User: A helical leucine lies among the surface loops at this site on a protein-tyrosine-phosphatase from Hyphomicrobiales. How does a 91-residue minibinder engage it?

Target: MKTVLFLCTGNYYRSRFAEQVFDDRAARLSVPWRATSRALSLERGSGNVGPISRFAADALRRMGLEPSSRLPQQATTADLQRADLVVALKDAEHRPLLAERFSAWSAEHLADVVFWDVDDIDVLDPASALSRIEANVGALCETLRIAPHDRT

Starting binder: MKLTKEKIRAVVELAFEMIEMAEEAVRKGINPFGFTEEDVANIREFARETKEELERTEDEEEKEALITNLAVALAQLYGHPGLDAVFEILN

The two are predicted to dock like this:
């Protein structure tokens, strides 16, 4: 079982939605991957209310999924090292955070990170952002489904 | 930053004290911060898990992450005062 790690700044909204949609789609497609998610800078989310964004929760419910009650969690180097794939939701926002906060890991692995282009709520409305995440997750799952992988 | 065993213990003790205060506020119906019974129960469970991980973890970076997780969880109950209380112990 391989792991994809989704990252956003606060692990409250974008990466949480990506995580749950990925697990649902990978299960439906029998893709032997699971998702997890972490914050690049958890302390910036100290003003967030509840374990997960209302926008993510509402969208998950509309898809028939139960929003997670897991609280946001700060990424560590060990999280990055354990992941088979790292996906950050917004290049311009998350690339500097990775380079700054995980400089040793980034020096070796930043080029292998998949960067998406999904802005936070201050720039992009939730309907558009969540639609992009859903589409990107679907494409990712299909890529992983057809890619060669070791089943031993 | 320097995470001594004394500072970690103090943060964990503070977190559970603040959670117990939140549980009492819900029971009494005197709750100026507006958290629900479900909010407190979720955070209590998260704090218990975090405490267990802190007890098993020897890596300094992971301890710092776990402390940050706990501080932000307390901020969900108390806002900035919850966060400030934890970081004052660490300072």
């Amino acid at each position: 079982m391989k792991t994809v790690l989704f990252l956003c700044t606060g692990n409250y909204y974008r990466s949480r939605f990506a995580e749950q949609v990925f697990d649902d789609r990978a299960a439906r497609l029998s893709v032997p991957w699971r998702a997890t998610s972490r914050a690049l800078s958890l302390e910036r989310g100290s003003g967030n209310v509840g374990p997960i964004s209302r926008f993510a929760a509402d969208a998950l419910r509309r898809m028939g999924l139960e929003p997670s009650s897991r609280l946001p969690q700060q990424a560590t180097t060990a999280d990055l090292q354990r992941a088979d794939l790292v996906v950050a939701l917004k290049d311009a926002e998350h690339r500097p955070l990775l380079a700054e906060r995980f400089s040793a890991w980034s020096a070796e692995h930043l080029a292998d990170v998949v960067f998406w282009d999904v802005d936070d709520i201050d720039v992009l409305d939730p309907a558009s952002a969540l639609s992009r995440i859903e589409a990107n997750v679907g494409a990712l799952c299909e890529t992983l489904r057809i890619a060669p992988h070791d089943r031993t | 930053m320097k995470l001594t065993k004394e500072k970690i213990r103090a943060v964990v003790e503070l977190a559970f004290e603040m959670i117990e205060m939140a549980e009492e506020a819900v029971r009494k119906g005197i709750n100026p911060f507006g958290f629900t019974e479900e909010d407190v129960a979720n955070i209590r469970e998260f704090a218990r898990e975090t405490k267990e991980e802190l007890e098993r973890t020897e890596d300094e970076e992971e301890k710092e992450a776990l402390i940050t997780n706990l501080a932000v969880a307390l901020a969900q109950l108390y806002g900035h005062p919850g966060l400030d209380a934890v970081f004052e112990i660490l300072n």

Expert: All structures and binding outcomes here come from computation, not measurement. The binder's third helix supplies most of the interface. Its Thr68, Asn69 and Val72 gather around that leucine, target Leu42, while Glu61 and Gln76 form hydrogen bonds toward either end. The second helix meets target Ser69, Leu71 and Gln73.

User: Does Val72Ile+Gln76Val strengthen or weaken the complex with the target?

Expert: It is predicted to weaken it greatly, and no reliable pose emerges. In the parent sequence, the best design so far, Val72 touches target Leu42 and Gln76 hydrogen-bonds to the backbone of target Gly50. Valine's side chain cannot make that bond, and isoleucine adds bulk, so either could be responsible.

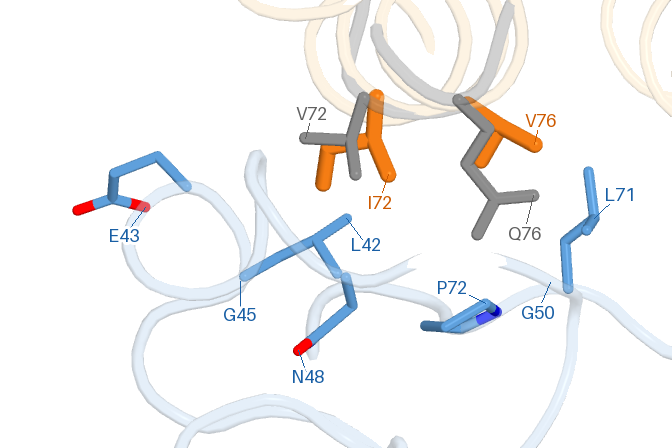
Val72Ile+Gln76Val is overlaid on the parent pose near target Leu42 and Gly50, with old side chains gray, new ones orange and target residues blue. Here and below, any dashes link polar atoms that lie close in one sampled model; the text counts only contacts that most of the models share.

User: Does Ala73Ser+Gln76Tyr improve binding, or is it a liability?

Expert: It's a major predicted liability, leaving the binder's placement uncertain. Binder Ala73 only grazes target Leu71, whereas Gln76 bonds to the Gly50 backbone. A rigid aromatic ring may fit that loop poorly, though the serine's effect cannot be separated out.

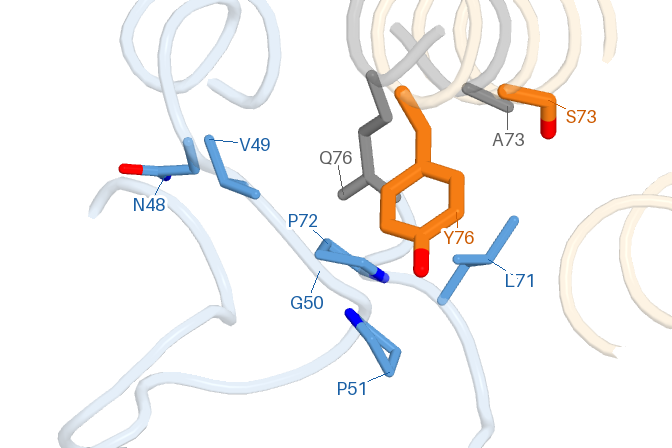
Ala73Ser+Gln76Tyr is shown with target Gly50, Leu71 and Pro72.

User: Judge the Glu61Arg+Asn69Ser variant: does binding drop?

Expert: Yes, predicted binding drops sharply, with no dependable pose. Binder Glu61 hydrogen-bonds to target Thr77, including its backbone, and binder Asn69 to the backbone of target Gln74. Arginine reverses the charge and serine shortens the reach, plausibly disrupting both attachments.

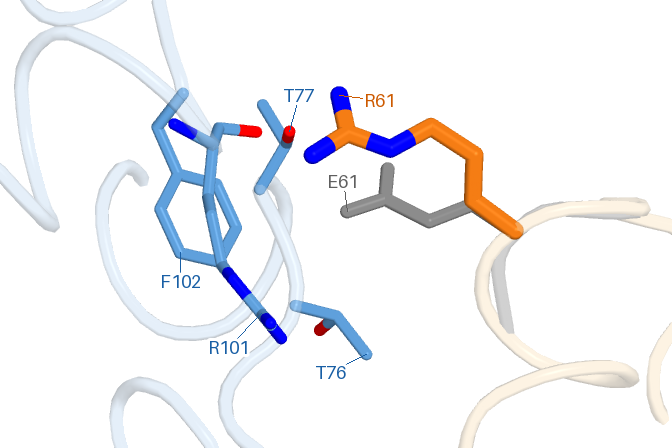
Glu61Arg is overlaid on the parent pose beside target Thr76, Thr77 and Arg101.

User: How is the thermodynamic favourability of binding affected by Glu62Gln+Asn69Asp?

Expert: It goes far down in the prediction, and the pose is unresolved. In the parent sequence, Glu62 rests against target Thr76. Aspartate at binder position 69 lacks asparagine's hydrogen-bond donor, which may cost the bond to target Gln74, but neither mutation is tested alone.

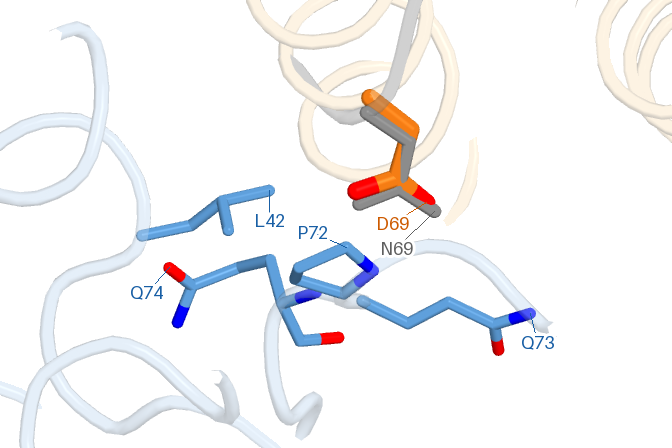
Asn69Asp is overlaid on the parent pose near target Leu42, Gln73 and Gln74.

User: Does the Gly34Phe variant enhance binding to the target?

Expert: Yes, it enhances predicted binding and becomes the parent sequence. This binder loop position has no lasting target contact before or after, so contacts don't explain the gain. Replacing glycine may restrict the loop's flexibility.

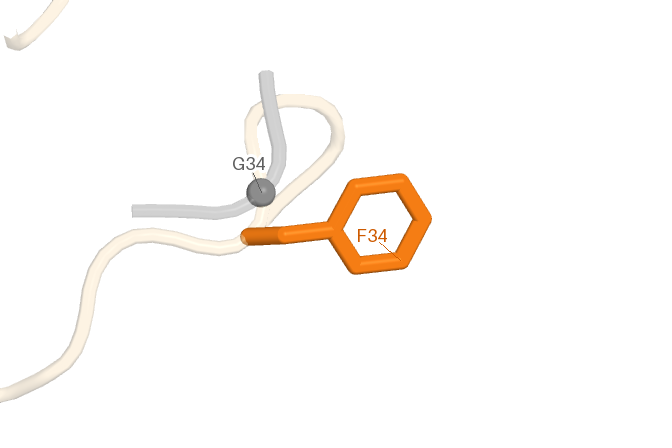
Gly34Phe is shown with no target residue close enough to draw.

User: Does Ile30Leu+Leu83Met strengthen or weaken the complex?

Expert: It strengthens the modelled complex, and both mutations carry forward. Binder loop residue 30 still makes no steady contact. On the fourth helix, Leu83 only brushes target Ser46, while Met83 settles against it. Methionine's longer, flexible chain may help, although the gain belongs to the pair.

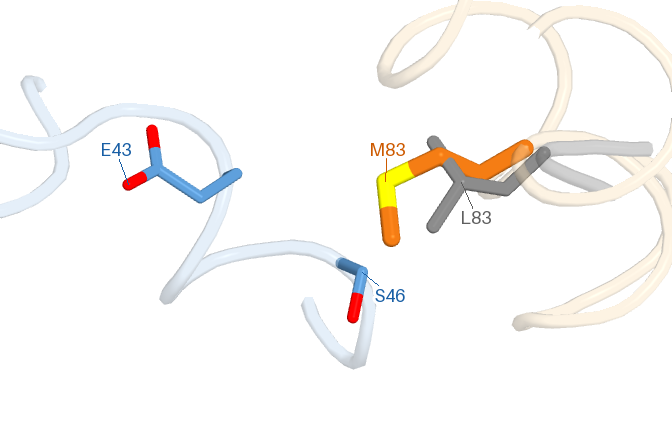
Leu83Met is shown beside target Glu43 and Ser46.

User: Does Asn42Met improve binding, or is it a liability?

Expert: It's a large predicted liability, so the parent sequence stays. Binder Asn42, on the second helix, hydrogen-bonds to target Ser69. Methionine instead lies against target Pro51 and Leu71. Nearby, binder Ile43 gains contact with Leu71 and binder Phe46 loses target Gln73. The new packing apparently fails to repay what is lost.

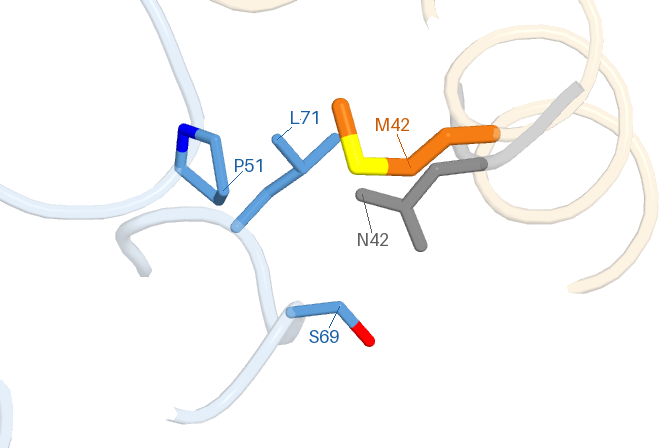
Asn42Met is shown with target Pro51, Ser69 and Leu71.

User: Judge Asn42Tyr+Phe46Leu+Glu62Asp: does binding drop?

Expert: Yes, computed binding drops steeply, without a trustworthy pose. In the parent sequence, Asn42 meets target Ser69, Phe46 covers Leu71 and Gln73, and Glu62 touches Thr76. Enlarging the first side chain and shrinking the others could spoil the fit anywhere among them.

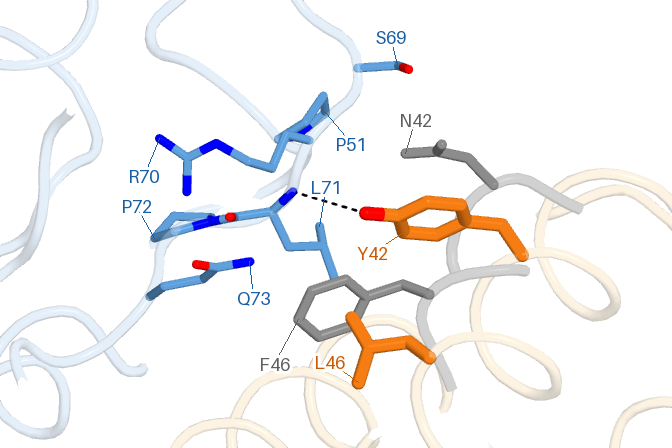
Asn42Tyr+Phe46Leu is shown near target Ser69, Leu71 and Gln73.

User: How is the favourability of binding affected by Asn42Leu+Phe46His+Pro81Glu?

Expert: It is predicted to go up, and all three join the parent sequence. Binder Leu42 gives up the hydrogen bonds to target Ser69 but touches both it and Pro51. Binder His46 keeps target Leu71 without Gln73, and Glu81, like the proline, has no stable contact. Binder Gln76 also gains target Asn48 and Val49. No single mutation can take the credit, but the Ser69 bonds appear dispensable in this combination.

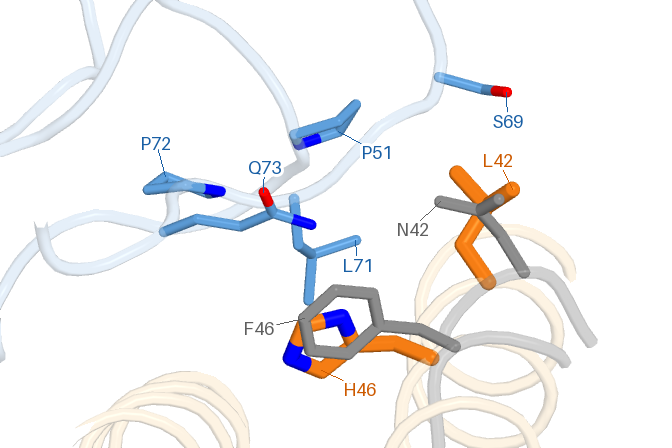
Asn42Leu+Phe46His is shown with target Pro51, Ser69 and Leu71.

User: Does Leu42Lys+Ile43Val+Gln76Asn enhance binding?

Expert: No, it greatly reduces predicted binding. Binder Lys42 retains target Ser69 but loses Pro51, and binder residue 43 still only skims Leu71. Asn76 touches target Val49 but loses Asn48 and the Gly50 backbone bond. Its amide may be too short to reach, though the other mutations could contribute.

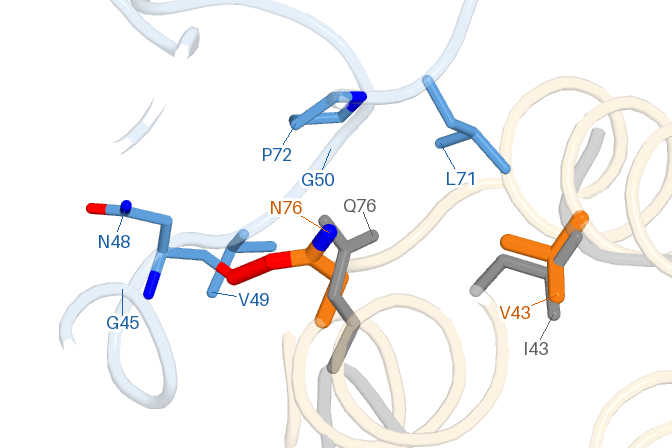
Ile43Val+Gln76Asn is shown near target Val49, Gly50 and Leu71.

User: Does Thr68Phe strengthen or weaken the complex?

Expert: It weakens the modelled complex severely. Binder Thr68 touches target Leu42, and phenylalanine extends to Glu43 and Gln74 as well, while binder Met83 loses target Ser46. More contact need not mean a better fit: the ring may crowd these polar residues or shield them from water.

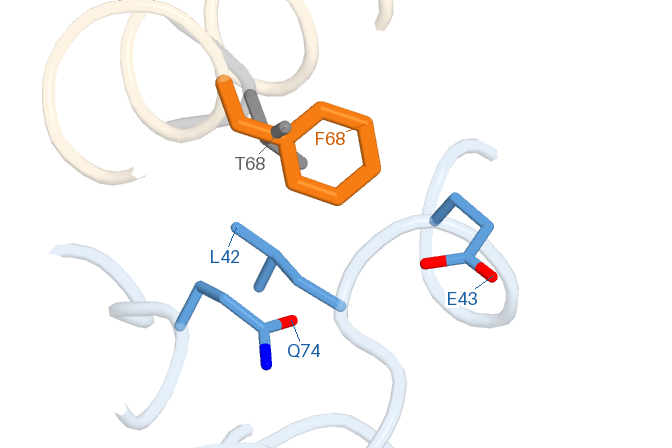
Thr68Phe is shown with target Leu42, Glu43 and Gln74.

User: Does His46Tyr+Gln76Lys improve binding, or is it a liability?

Expert: It's a serious liability in the prediction. Binder Tyr46 keeps target Leu71. Lys76 hydrogen-bonds to the backbones of target Asn48 and Gly50 and reaches Leu71 and Pro72, but leaves Val49. These contacts don't readily explain the loss, though partly burying a charge could be costly.

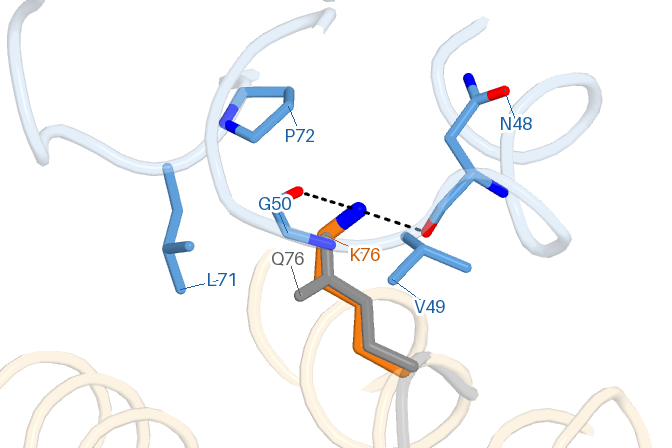
Gln76Lys is shown among target Asn48, Gly50, Leu71 and Pro72.

User: Judge Asn31Glu+Val72Ala: does binding drop?

Expert: No, predicted binding climbs, and this becomes the parent sequence. Binder loop residue 31 has no persistent contact either way. Ala72 still touches target Leu42, and binder Thr68 gains target Gln74. Meanwhile, binder Asn69 loses target Leu42, and Ala75 and Met83 lose target Ser46. A smaller side chain may let the helix seat better, but alanine's role is not isolated.

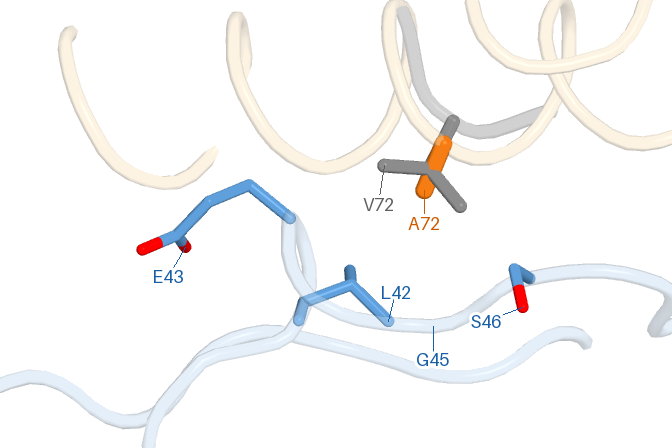
Val72Ala is shown beside target Leu42 and Ser46.

User: How is the favourability of binding affected by Asp39Glu?

Expert: It is predicted to go down, so aspartate stays. Binder Asp39, on the second helix, rests against target Val49, while glutamate holds no steady contact. Binder Gln76 trades packing against target Asn48 for a backbone hydrogen bond, and Ala75 and Met83 regain target Ser46. Since the charge is unchanged, the extra length is the likely problem.

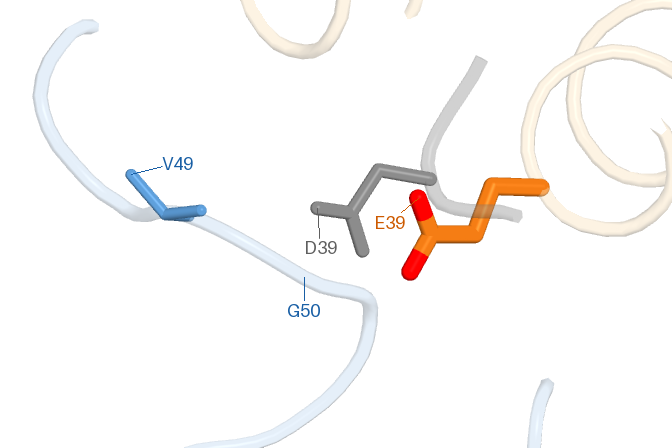
Asp39Glu is shown near target Val49 and Gly50.

User: Does Leu42Gly+Glu61Ser+Phe87Arg enhance binding?

Expert: No, it reduces expected binding. Binder Gly42 loses target Pro51 and scarcely reaches Leu71. Ser61 gives up glutamate's contacts with target Thr76 and Thr77, including the hydrogen bonds. Arg87, on the fourth helix, just brushes target Glu43, where phenylalanine had no steady contact. That probably offers little in return for the shortened side chains.

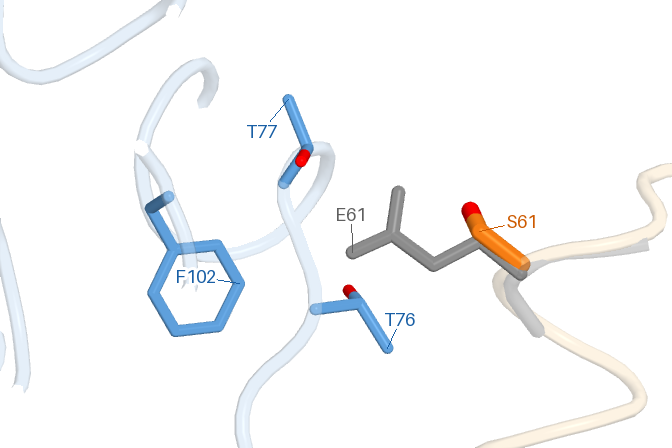
Glu61Ser is shown with target Thr76, Thr77 and Phe102.

User: Which design is best overall?

Expert: The one carrying Ile30Leu+Asn31Glu+Gly34Phe+Asn42Leu+Phe46His+Val72Ala+Pro81Glu+Leu83Met. It is predicted to bind far better than the start, with a confidently modelled interface.

Final binder: MKLTKEKIRAVVELAFEMIEMAEEAVRKGLEPFFFTEEDVALIREHARETKEELERTEDEEEKEALITNLAAALAQLYGHEGMDAVFEILN

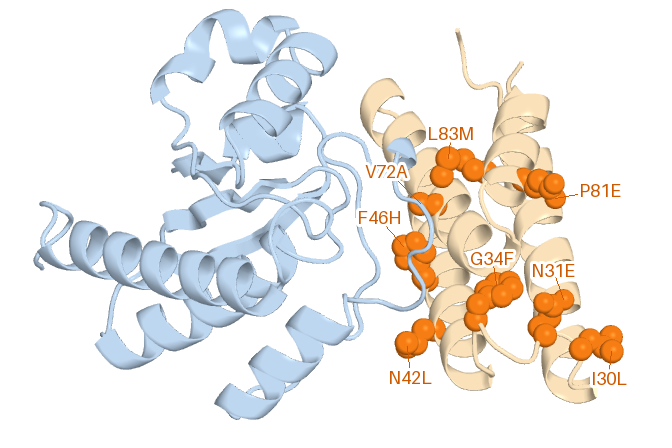
The final complex shows the target in pale blue and the binder in pale orange, with side chains that differ from the start as orange spheres.

User: What does this target want from a binder?

Expert: The predictions favor a helix whose polar side chains reach the target's backbone: Glu61 to target Thr77, Asn69 to Gln74, and Gln76 to Gly50. Every variant replacing one of these fares worse, though always alongside other mutations. Against target Leu42, they favor compact residues such as Thr68 and Ala72.

Around that core, the favored design sets Asp39 against target Val49, binder Leu42 against Pro51, His46 against Leu71 and Met83 against Glu43. Binder Phe34 helps from outside the interface.

The clearest things to avoid in the binder, each predicted to hurt on its own, are phenylalanine at 68, methionine at 42 and glutamate at 39.